Side-chain changes in a minibinder against an NAD(P)H-dependent oxidoreductase

The target is an NAD(P)H-dependent oxidoreductase from Acidimicrobiaceae, possibly one domain of a larger protein. Its sequence is: MQQKIRILGISGSTRSASLNTKLLHALSKLAPSNVEIEVLEGLEKLPFYNEDFEGENLPGSVAELRQKVGAADGIIISSPEYNYSFSALTKNTIDWLSRPYSKGVLSDMPVAITGASPGVLGTVRSQNQLRQVLHATNSKVLSRPEVYVGGAHAKFDEDGAFADEAGRDMLIQLIDNLVTLIEQTRENLPSELAS

The binder is a helical minibinder of 93 residues, with the starting sequence: NITFDDLLELVRRRIDQKENPEEFGELLESLEELKESFMEEYEDDDDEDEEDSGVFDSDNPEAYASLLFRFKRKLRLRLRANGLDQELIDEVR

Predicted structure:
């Protein structure tokens, strides 16, 4: 029996017609049977990051978020592009997950990035900036494929499945490569070599 | 709540229930080394970075929980690589 992999989807937009939320649900439908992709809910209810609330005053919503991400094997982040960058909701979510500095639940976390927009560029500028942010969190960000979903308003069918065949192949490759990154044993102790 | 030693004890108990527990000796050694590596990181974190207001010490439950989640993730990787069953892998989440 193939072992199960649990991936969390983080959407940078929570409006009802969010293309990035739709993209994450479409990824969930494309995932192989041993891969579960859960799209997180309630991220808009997180307070803005404020280190005065660390410790005894930690909001319950933050504690739940950290616990869910800490128990995951990997994450996929899909953010709209606002003002050439990723959304404030995305940044706030990352800010909470990044603490304590360099030691948070995102440290060494396998991460895939994607994004959807109605425009032709498919959030390319947002994703470039997001890679820099995730570098600072010590995340293991998947390098390839780079998946920019442009014209996205026309790419979901009535059931929410991704309807563009070439795009679907890229989404499947994104999942497969993230799974490969998750399954890599980065800190093998070479007991054969050490003694 | 749960400690690094509790996690390794759980794994050791499940391996002892296998038909050939001795074939996992190399894994168990590697898990002890992994634990020691994480304990060194936890003990050696004299955080003098003034921008890190979440001072990393043994009495900060959020810092300890985060370190434990990172350890569990690496533990799950080692268990998967050695073919341990899904029930154990889920128990270590």
């Amino acid at each position: 029996m193939q072992q199960k992999i649990r991936i969390l989807g983080i959407s940078g937009s929570t409006r009802s017609a969010s293309l990035n939320t739709k993209l994450l649900h479409a990824l969930s439908k494309l995932a192989p049977s041993n891969v579960e992709i859960e799209v997180l809910e309630g991220l808009e209810k997180l307070p803005f990051y404020n280190e005065d609330f660390e410790g005894e005053n930690l909001p319950g919503s933050v504690a739940e978020l950290r616990q869910k991400v800490g128990a995951a094997d990997g994450i996929i982040i899909s953010s709209p592009e606002y003002n050439y960058s990723f959304s404030a909701l995305t940044k706030n979510t990352i800010d909470w997950l990044s603490r304590p500095y360099s030691k948070g639940v995102l440290s060494d976390m396998p991460v895939a990035i994607t994004g959807a927009s109605p425009g032709v560029l498919g959030t390319v500028r947002s994703q470039n900036q997001l890679r820099q942010v995730l570098h600072a969190t010590n995340s293991k960000v998947l390098s390839r494929p780079e998946v920019y979903v442009g014209g996205a308003h026309a790419k979901f069918d009535e059931d929410g499945a991704f309807a563009d065949e070439a795009g679907r192949d890229m989404l499947i490759q994104l999942i497969d490569n993230l799974v490969t990154l998750i399954e890599q044993t980065r800190e093998n102790l070479p007991s054969e070599l050490a003694s | 709540n749960i400690t690094f030693d509790d996690l390794l004890e759980l794994v050791r108990r499940r391996i002892d229930q296998k038909e050939n527990p001795e074939e996992f000796g190399e894994l168990l050694e590697s898990l002890e080394e992994l634990k020691e590596s994480f304990m060194e990181e936890y003990e050696d974190d004299d955080d003098e970075d003034e921008e890190d207001s979440g001072v990393f010490d043994s009495d900060n439950p959020e810092a300890y929980a985060s370190l434990l989640f990172r350890f569990k993730r690496k533990l799950r990787l080692r268990l998967r690589a050695n073919g341990l069953d899904q029930e154990l892998i889920d128990e270590v989440r």

The site on the target comprises the N-terminal segment Gln3 to Arg6, parts of the stretch from Glu51 to Asp73, the loop region from Arg99 to Pro110, and the C-terminal region from Ile182 to Leu193. Every statement about binding derives from a prediction of the interface, so structures and outcomes alike are computed, not measured. Each candidate is made from, and compared with, the best design so far, called the reference. The first reference is the starting design, which cannot be placed on the target with confidence.

1. Ser53→Asn changes a binder loop residue that has no assignable contacts, since the reference lacks a reliable pose. Predicted affinity is essentially unchanged, and the starting design remains the reference. Exchanging one small polar side chain for another leaves the binding mode unresolved.

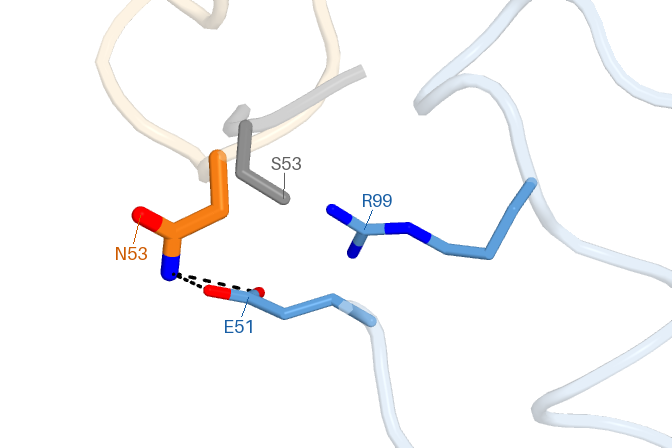
Binder Ser53→Asn, with the old side chain in gray, the new one in orange, and target Glu51 and Arg99 in blue. The close-ups each come from a single predicted structure, whose polar contacts are dashed; the description keeps to bonds found in a majority of the models.

2. Leu77→Val shortens a side chain in binder helix 3, again with no defined contacts beforehand. Predicted affinity rises sharply, and the candidate becomes the reference. The binder now adopts a confident pose, with Val77 against target Glu183 and Thr185. A compact side chain probably lets helix 3 approach this target helix in a way that leucine does not.

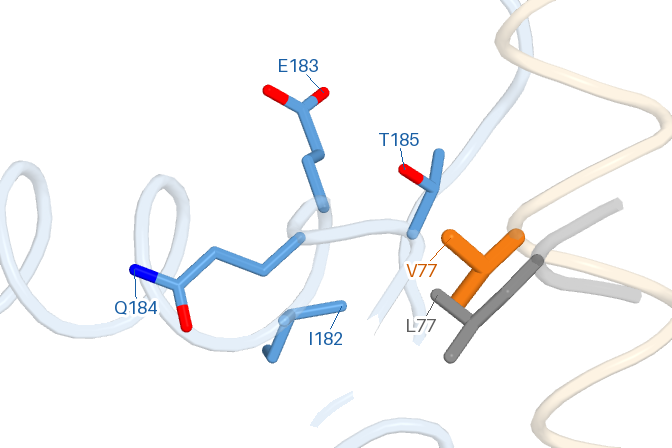
Binder Leu77→Val with target Ile182, Glu183, Gln184 and Thr185.

3. Phe69→Leu removes a helix 3 ring that lies against target Gln67, Gly70 and Ala71. The change is predicted to leave binding about the same and is not kept. Leu69 reaches Gln67 and Gly70 but not Ala71, which binder Arg93 now touches. Binder Arg73 gains a hydrogen bond to the backbone of target Asp108, and binder Lys74 packs against that residue. An aliphatic side chain appears able to stand in for the ring.

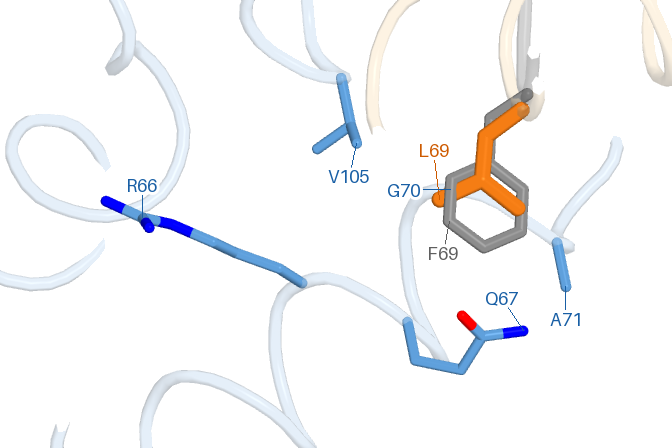
Binder Phe69→Leu with target Gln67, Gly70, Ala71 and Val105.

4. Phe56→Trp enlarges a binder loop residue that rests on target Lys103. Predicted affinity holds level, so the reference stands. Trp56 touches target Pro100 as well as Lys103. Binder Ser66 gains hydrogen bonds to the target backbone at Lys103 and Val105, and binder Arg78 meets target Leu189, while binder Phe69 loses target Ala71. Additional contacts evidently need not improve a prediction.

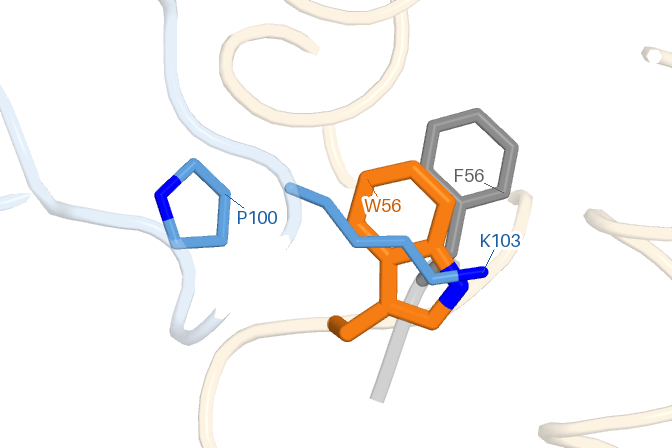
Binder Phe56→Trp with target Pro100 and Lys103.

5. Glu51→Asp alters a binder loop residue with no persistent target contact, and Phe69→Lys replaces the ring covering target Gln67, Gly70 and Ala71. The pair is predicted to destabilize the complex severely and is discarded. No reliable pose remains. The likelier cause is the cost of burying a charge on a patch that accepts phenylalanine or leucine, although this candidate does not separate the changes.

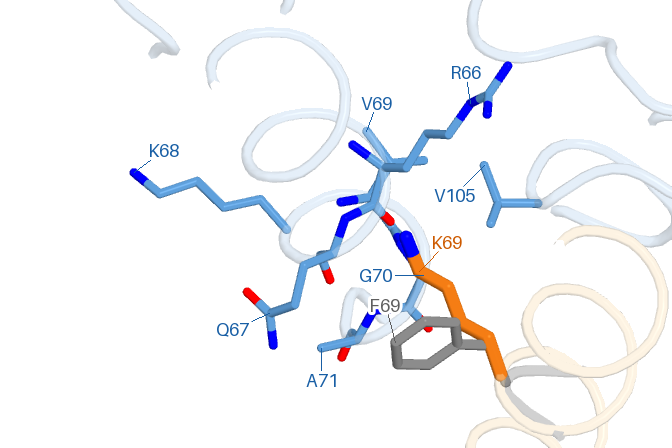
Binder Phe69→Lys, overlaid on the reference pose, with target Gln67, Gly70, Ala71 and Val105.

6. Leu84→Met changes a binder loop residue whose backbone hydrogen-bonds to target Gln3. There is no appreciable shift in predicted affinity, and leucine stays. Met84 makes the same bond, as expected for a main-chain interaction, and binder Ser66 gains one to the backbone of target Lys103.

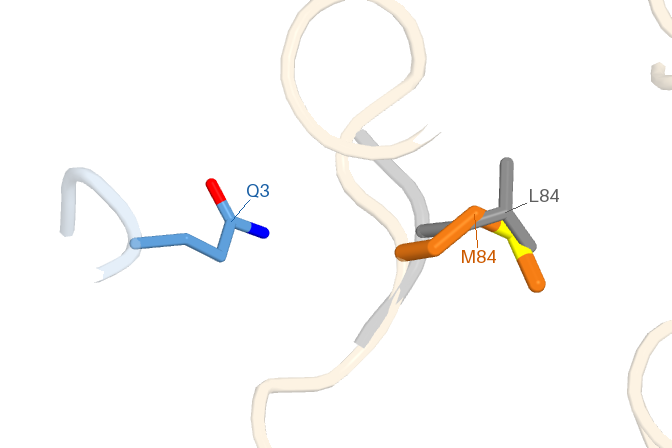
Binder Leu84→Met with target Gln3.

7. Arg73→Tyr is combined with Leu84→Phe. Binder Arg73, in helix 3, lies against target Asp73 and Met109 and hydrogen-bonds to the backbone of Ser107, while binder Leu84 bonds through its backbone to target Gln3. Predicted affinity falls steeply, and neither change is retained. The binder can no longer be placed with confidence. Tyrosine probably cannot reproduce the reach and hydrogen bonding of arginine, but Phe84 may also contribute.

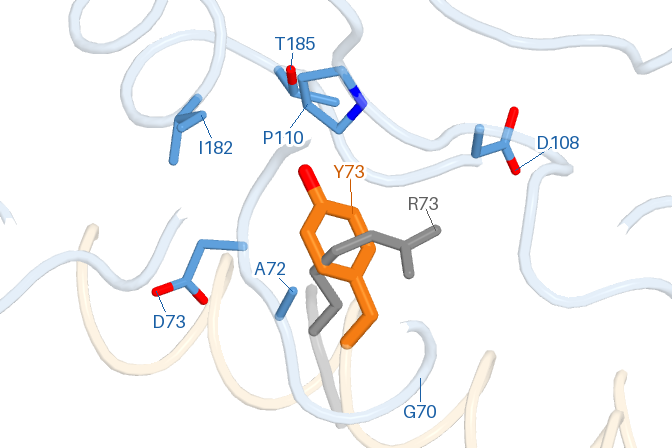
Binder Arg73→Tyr with target Asp73, Asp108, Pro110 and Ile182.

8. Arg73→Leu, on its own, replaces the same arginine at target Asp73, Ser107 and Met109. It is predicted to diminish binding greatly, leaving the reference in place. The pose is again unresolved, and here position 73 alone is responsible. A shorter, nonpolar side chain presumably fails because it can neither donate a hydrogen bond to the target loop nor complement the nearby acidic residues.

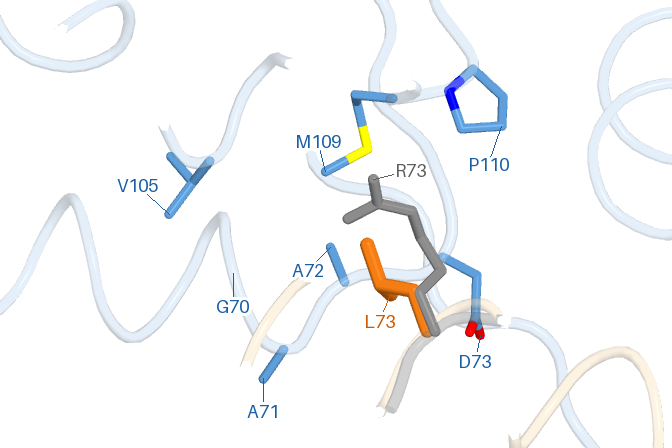
Binder Arg73→Leu, overlaid on the reference pose, with target Asp73, Val105 and Met109.

9. Val77→Gln replaces the valine against target Glu183 and Thr185, and Gly83→Phe adds a ring at a binder loop position that grazes target Gln3. Predicted affinity falls, and the candidate is set aside. Gln77 keeps Thr185 and hydrogen-bonds to the backbone of target Ile182, while Phe83 still only brushes Gln3. Contacts form at target Pro100 and Lys103, but binder Phe69 loses target Ala71, and binder Arg70 loses its salt bridge to target Asp108. The longer glutamine may displace helix 3, though removing a flexible glycine could also matter.

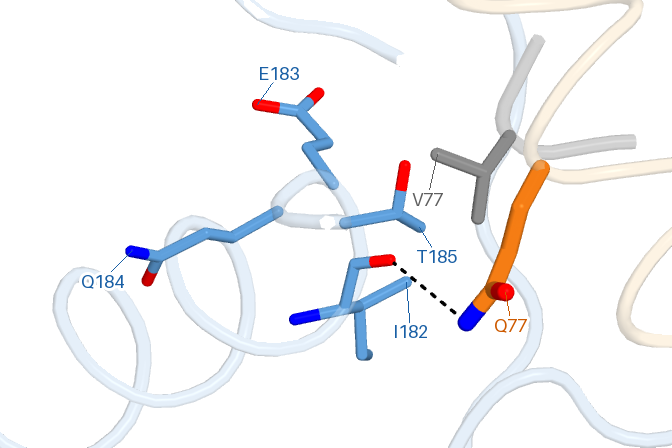
Binder Val77→Gln with target Ile182, Glu183, Gln184 and Thr185.

10. Glu41→Met removes a charge in binder helix 2 that forms a salt bridge with target Lys103. The change is predicted to boost binding and is carried forward. The backbones of binder Met41, Tyr42 and Asp44 now hydrogen-bond to that lysine. Elsewhere, binder Glu62 approaches the like-charged target Glu54, and binder Arg80 loses target Ile5. Main-chain carbonyls at the end of helix 2 may hold the lysine better than the salt bridge does.

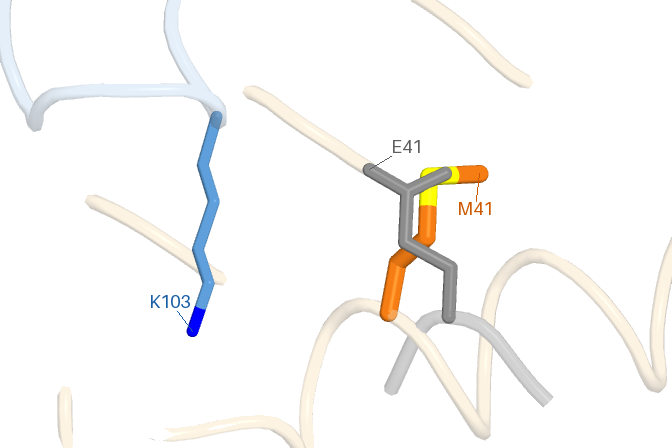
Binder Glu41→Met with target Lys103.

11. Ser66→Lys and Arg73→Lys both alter helix 3. The serine sits against target Gly104, and the arginine touches target Asp73 and Met109 while bonding to the backbone of Val105 and Ser107. The complex is predicted to be strongly destabilized, so the reference is unchanged. No dependable pose emerges. Lysine may lack the guanidinium geometry needed to bridge the backbone sites, or be too large at position 66; the two effects cannot be distinguished.

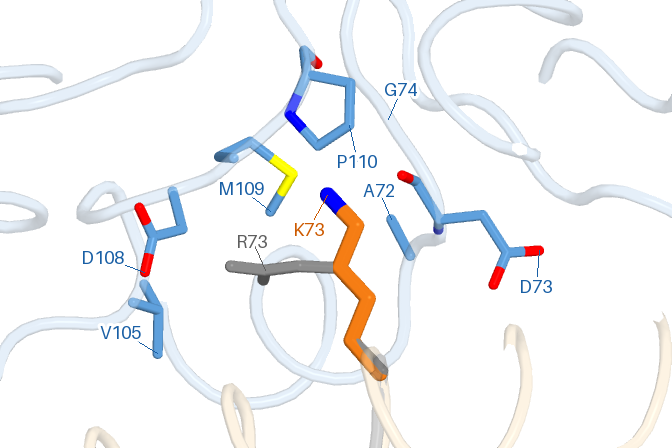
Binder Arg73→Lys, overlaid on the reference pose, with target Asp73, Val105, Asp108 and Met109.

12. Phe69→Leu is paired with Lys74→Phe. Binder Phe69 covers target Gln67, Gly70, Ala71 and Val105, while binder Lys74 touches target Asp108 and lies near the like-charged target Lys140. Predicted affinity rises, and both changes enter the reference. Leu69 keeps all the former partners but Ala71, and Phe74 spans target Asp108, Asn188, Leu189 and Pro190. Binder Glu33 also reaches Leu189, and binder Ser37 and Phe38 reach Pro190, as some contacts at target Lys103 and Gly104 lapse. Because Phe69→Leu alone is neutral in an earlier background, Phe74 is the likelier contributor, plausibly by adding nonpolar packing and relieving repulsion.

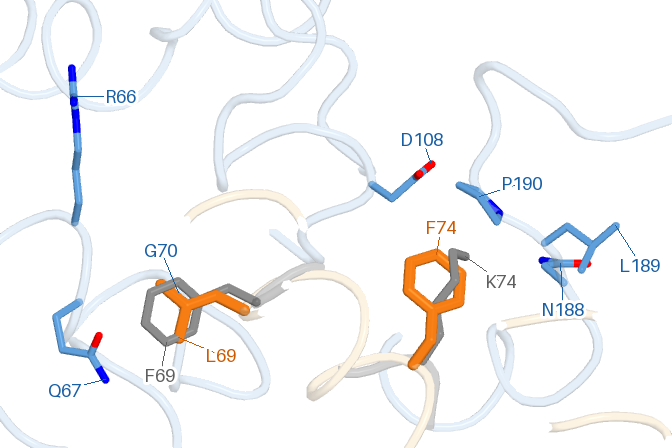
Binder Phe69→Leu and Lys74→Phe with target Gln67, Gly70, Asp108, Asn188, Leu189 and Pro190.

13. Leu7→Ala in helix 1 and Leu75→Ala in helix 3 trim two binder residues with no lasting target contact. Together they are predicted to stabilize the complex, and both are kept. Neither alanine engages the target steadily. Binder Ser66 regains target Gly104 but loses a hydrogen bond to the Lys103 backbone, binder Leu69 gains target Ala71, and binder Glu33 and Ser37 release target Leu189 and Pro190. The helices may repack slightly, but these contacts do not clearly explain the result.

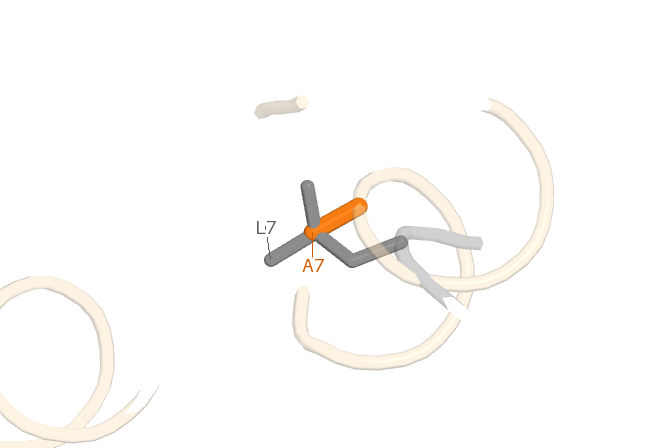
Binder Leu7→Ala, with no target residue near enough to be drawn.

14. Leu69→Arg replaces the leucine on target Gln67, Gly70, Ala71 and Val105, and Leu79→Phe enlarges a helix 3 residue in marginal contact with target Gln3. Predicted affinity falls by a wide margin, and the pair is dropped. The binder loses its defined placement. As in candidate 5, a long, charged side chain at position 69 is the main suspect, though it is not isolated here.

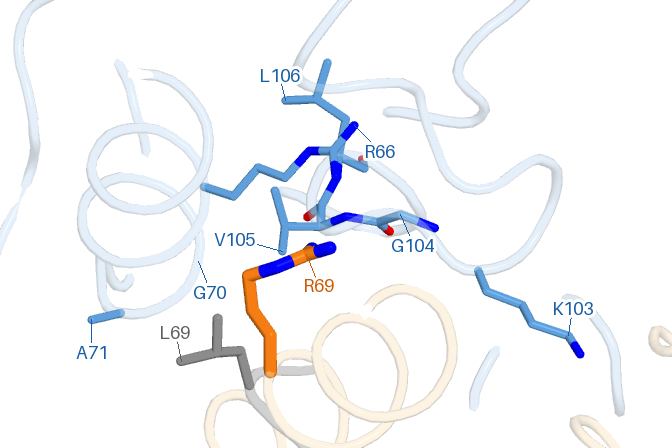
Binder Leu69→Arg, overlaid on the reference pose, with target Arg66, Gly70, Ala71 and Val105.

15. Gln86→Asp changes a helix 4 residue that lies along target Gln3 and Lys4 and hydrogen-bonds to the Lys4 backbone. This is predicted to diminish binding, and glutamine is retained. Asp86 makes none of those contacts and sits near the like-charged target Asp73. Binder Arg80 loses its hold on target Lys4 and Ile5, and binder Leu69 loses target Val105, despite new packing at target Lys103 and Glu183. Charge repulsion and the missing amide donor probably loosen this end of the interface.

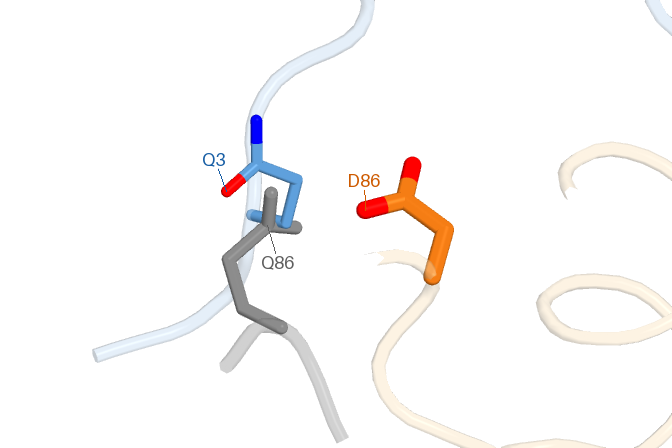
Binder Gln86→Asp with target Gln3, the earlier binder overlaid on the candidate's pose.

16. Phe38→Ile replaces a helix 2 ring resting on target Pro190, and Val77→Phe enlarges a residue that now only skims target Ile182, Glu183 and Thr185. A large fall in predicted affinity follows, and the reference stands. Ile38 still touches Pro190 and Phe77 packs against Ile182, but binder Leu69, Arg73 and Arg80 lose packing with target Ala71, Asp73 and Ile5, respectively. Losses along helix 3 suggest that the bulky ring props it away from the target, although a cost from Ile38 is not excluded.

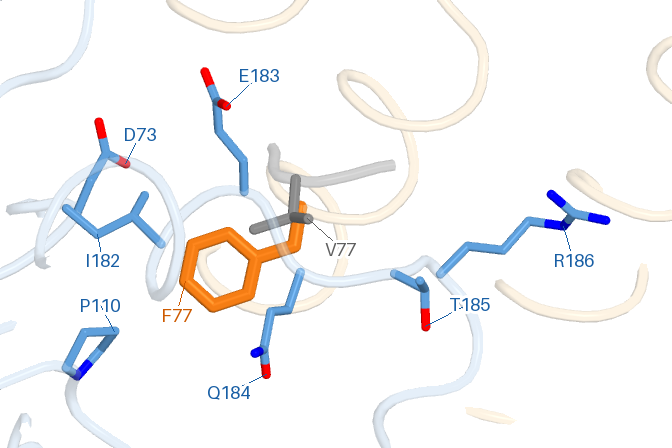
Binder Val77→Phe with target Pro110, Ile182, Glu183 and Thr185.

17. Leu69→Lys is the sole change, at the residue covering target Gln67, Gly70, Ala71 and Val105. It is predicted to destabilize the complex drastically and is not adopted. No trustworthy pose is found. This isolates position 69 and supports the reading of candidates 5 and 14: a positive charge appears poorly suited to this close-packed, largely nonpolar patch near target Arg66.

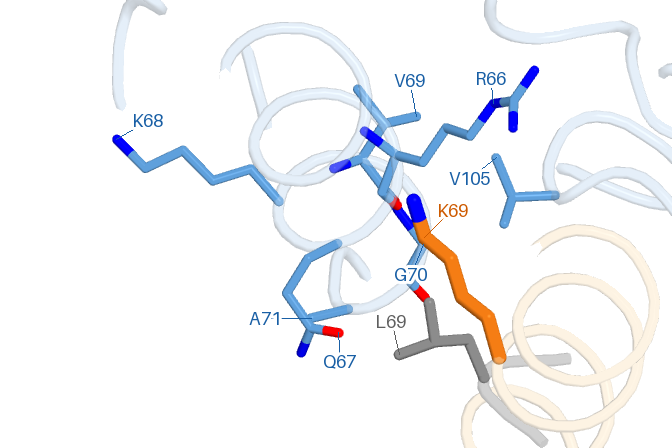
Binder Leu69→Lys, overlaid on the reference pose, with target Arg66, Gln67, Gly70, Ala71 and Val105.

18. Ser66→Lys lengthens the residue against target Gly104, and Phe74→Val removes the ring spanning target Asp108, Asn188, Leu189 and Pro190. The combination is predicted to diminish binding severely and is rejected. Its pose is undetermined. Valine is probably too short to cover the same surface, and lysine may crowd the target loop. Both candidates carrying Lys66 lose their pose, but neither tests it alone.

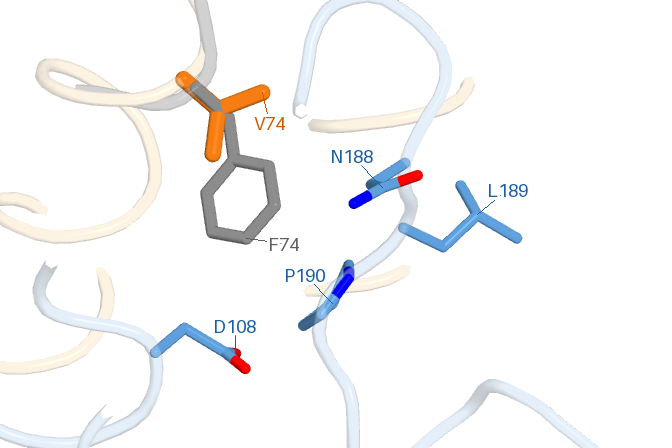
Binder Phe74→Val, overlaid on the reference pose, with target Asp108, Asn188, Leu189 and Pro190.

The best design overall is candidate 13, which carries Leu7→Ala, Glu41→Met, Phe69→Leu, Lys74→Phe, Leu75→Ala and Leu77→Val. Its interface is modelled with confidence, and its predicted binding is far better than that of the starting design. Its sequence is: NITFDDALELVRRRIDQKENPEEFGELLESLEELKESFMEMYEDDDDEDEEDSGVFDSDNPEAYASLLLRFKRFARVRLRANGLDQELIDEVR

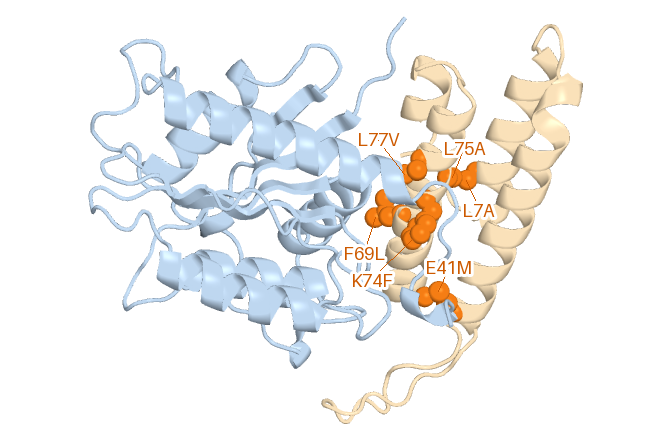
The final complex, with the target in pale blue, the binder in pale orange and the side chains that differ from the start as orange spheres.

The predictions favor an interface carried by binder helix 3, with nonpolar side chains sized to their sites. Position 69 suits leucine or phenylalanine against the patch around target Gly70, position 74 suits an aromatic ring against target Leu189 and Pro190, and position 77 suits a compact valine. Arginines supply the polar contacts. Binder Arg73 bonds to the target backbone at Val105 and Ser107. Although not varied, binder Arg70 pairs with target Asp108 and Glu192, and binder Arg76, Arg80 and Arg93 pair with target Asp73.

At the edges, the predictions favor binder Met41, which in the final model bonds through its backbone to target Lys103 and lies against Pro190, Glu192 and Leu193. They also favor a neutral hydrogen-bond donor at binder position 86 and, jointly and for unclear reasons, alanines at 7 and 75. They disfavor a positive charge at binder position 69, loss of arginine at 73, and aspartate at 86. Side chains larger than valine at 77 also appear unfavorable, as does lysine at 66, although the evidence at 66 comes only from paired changes.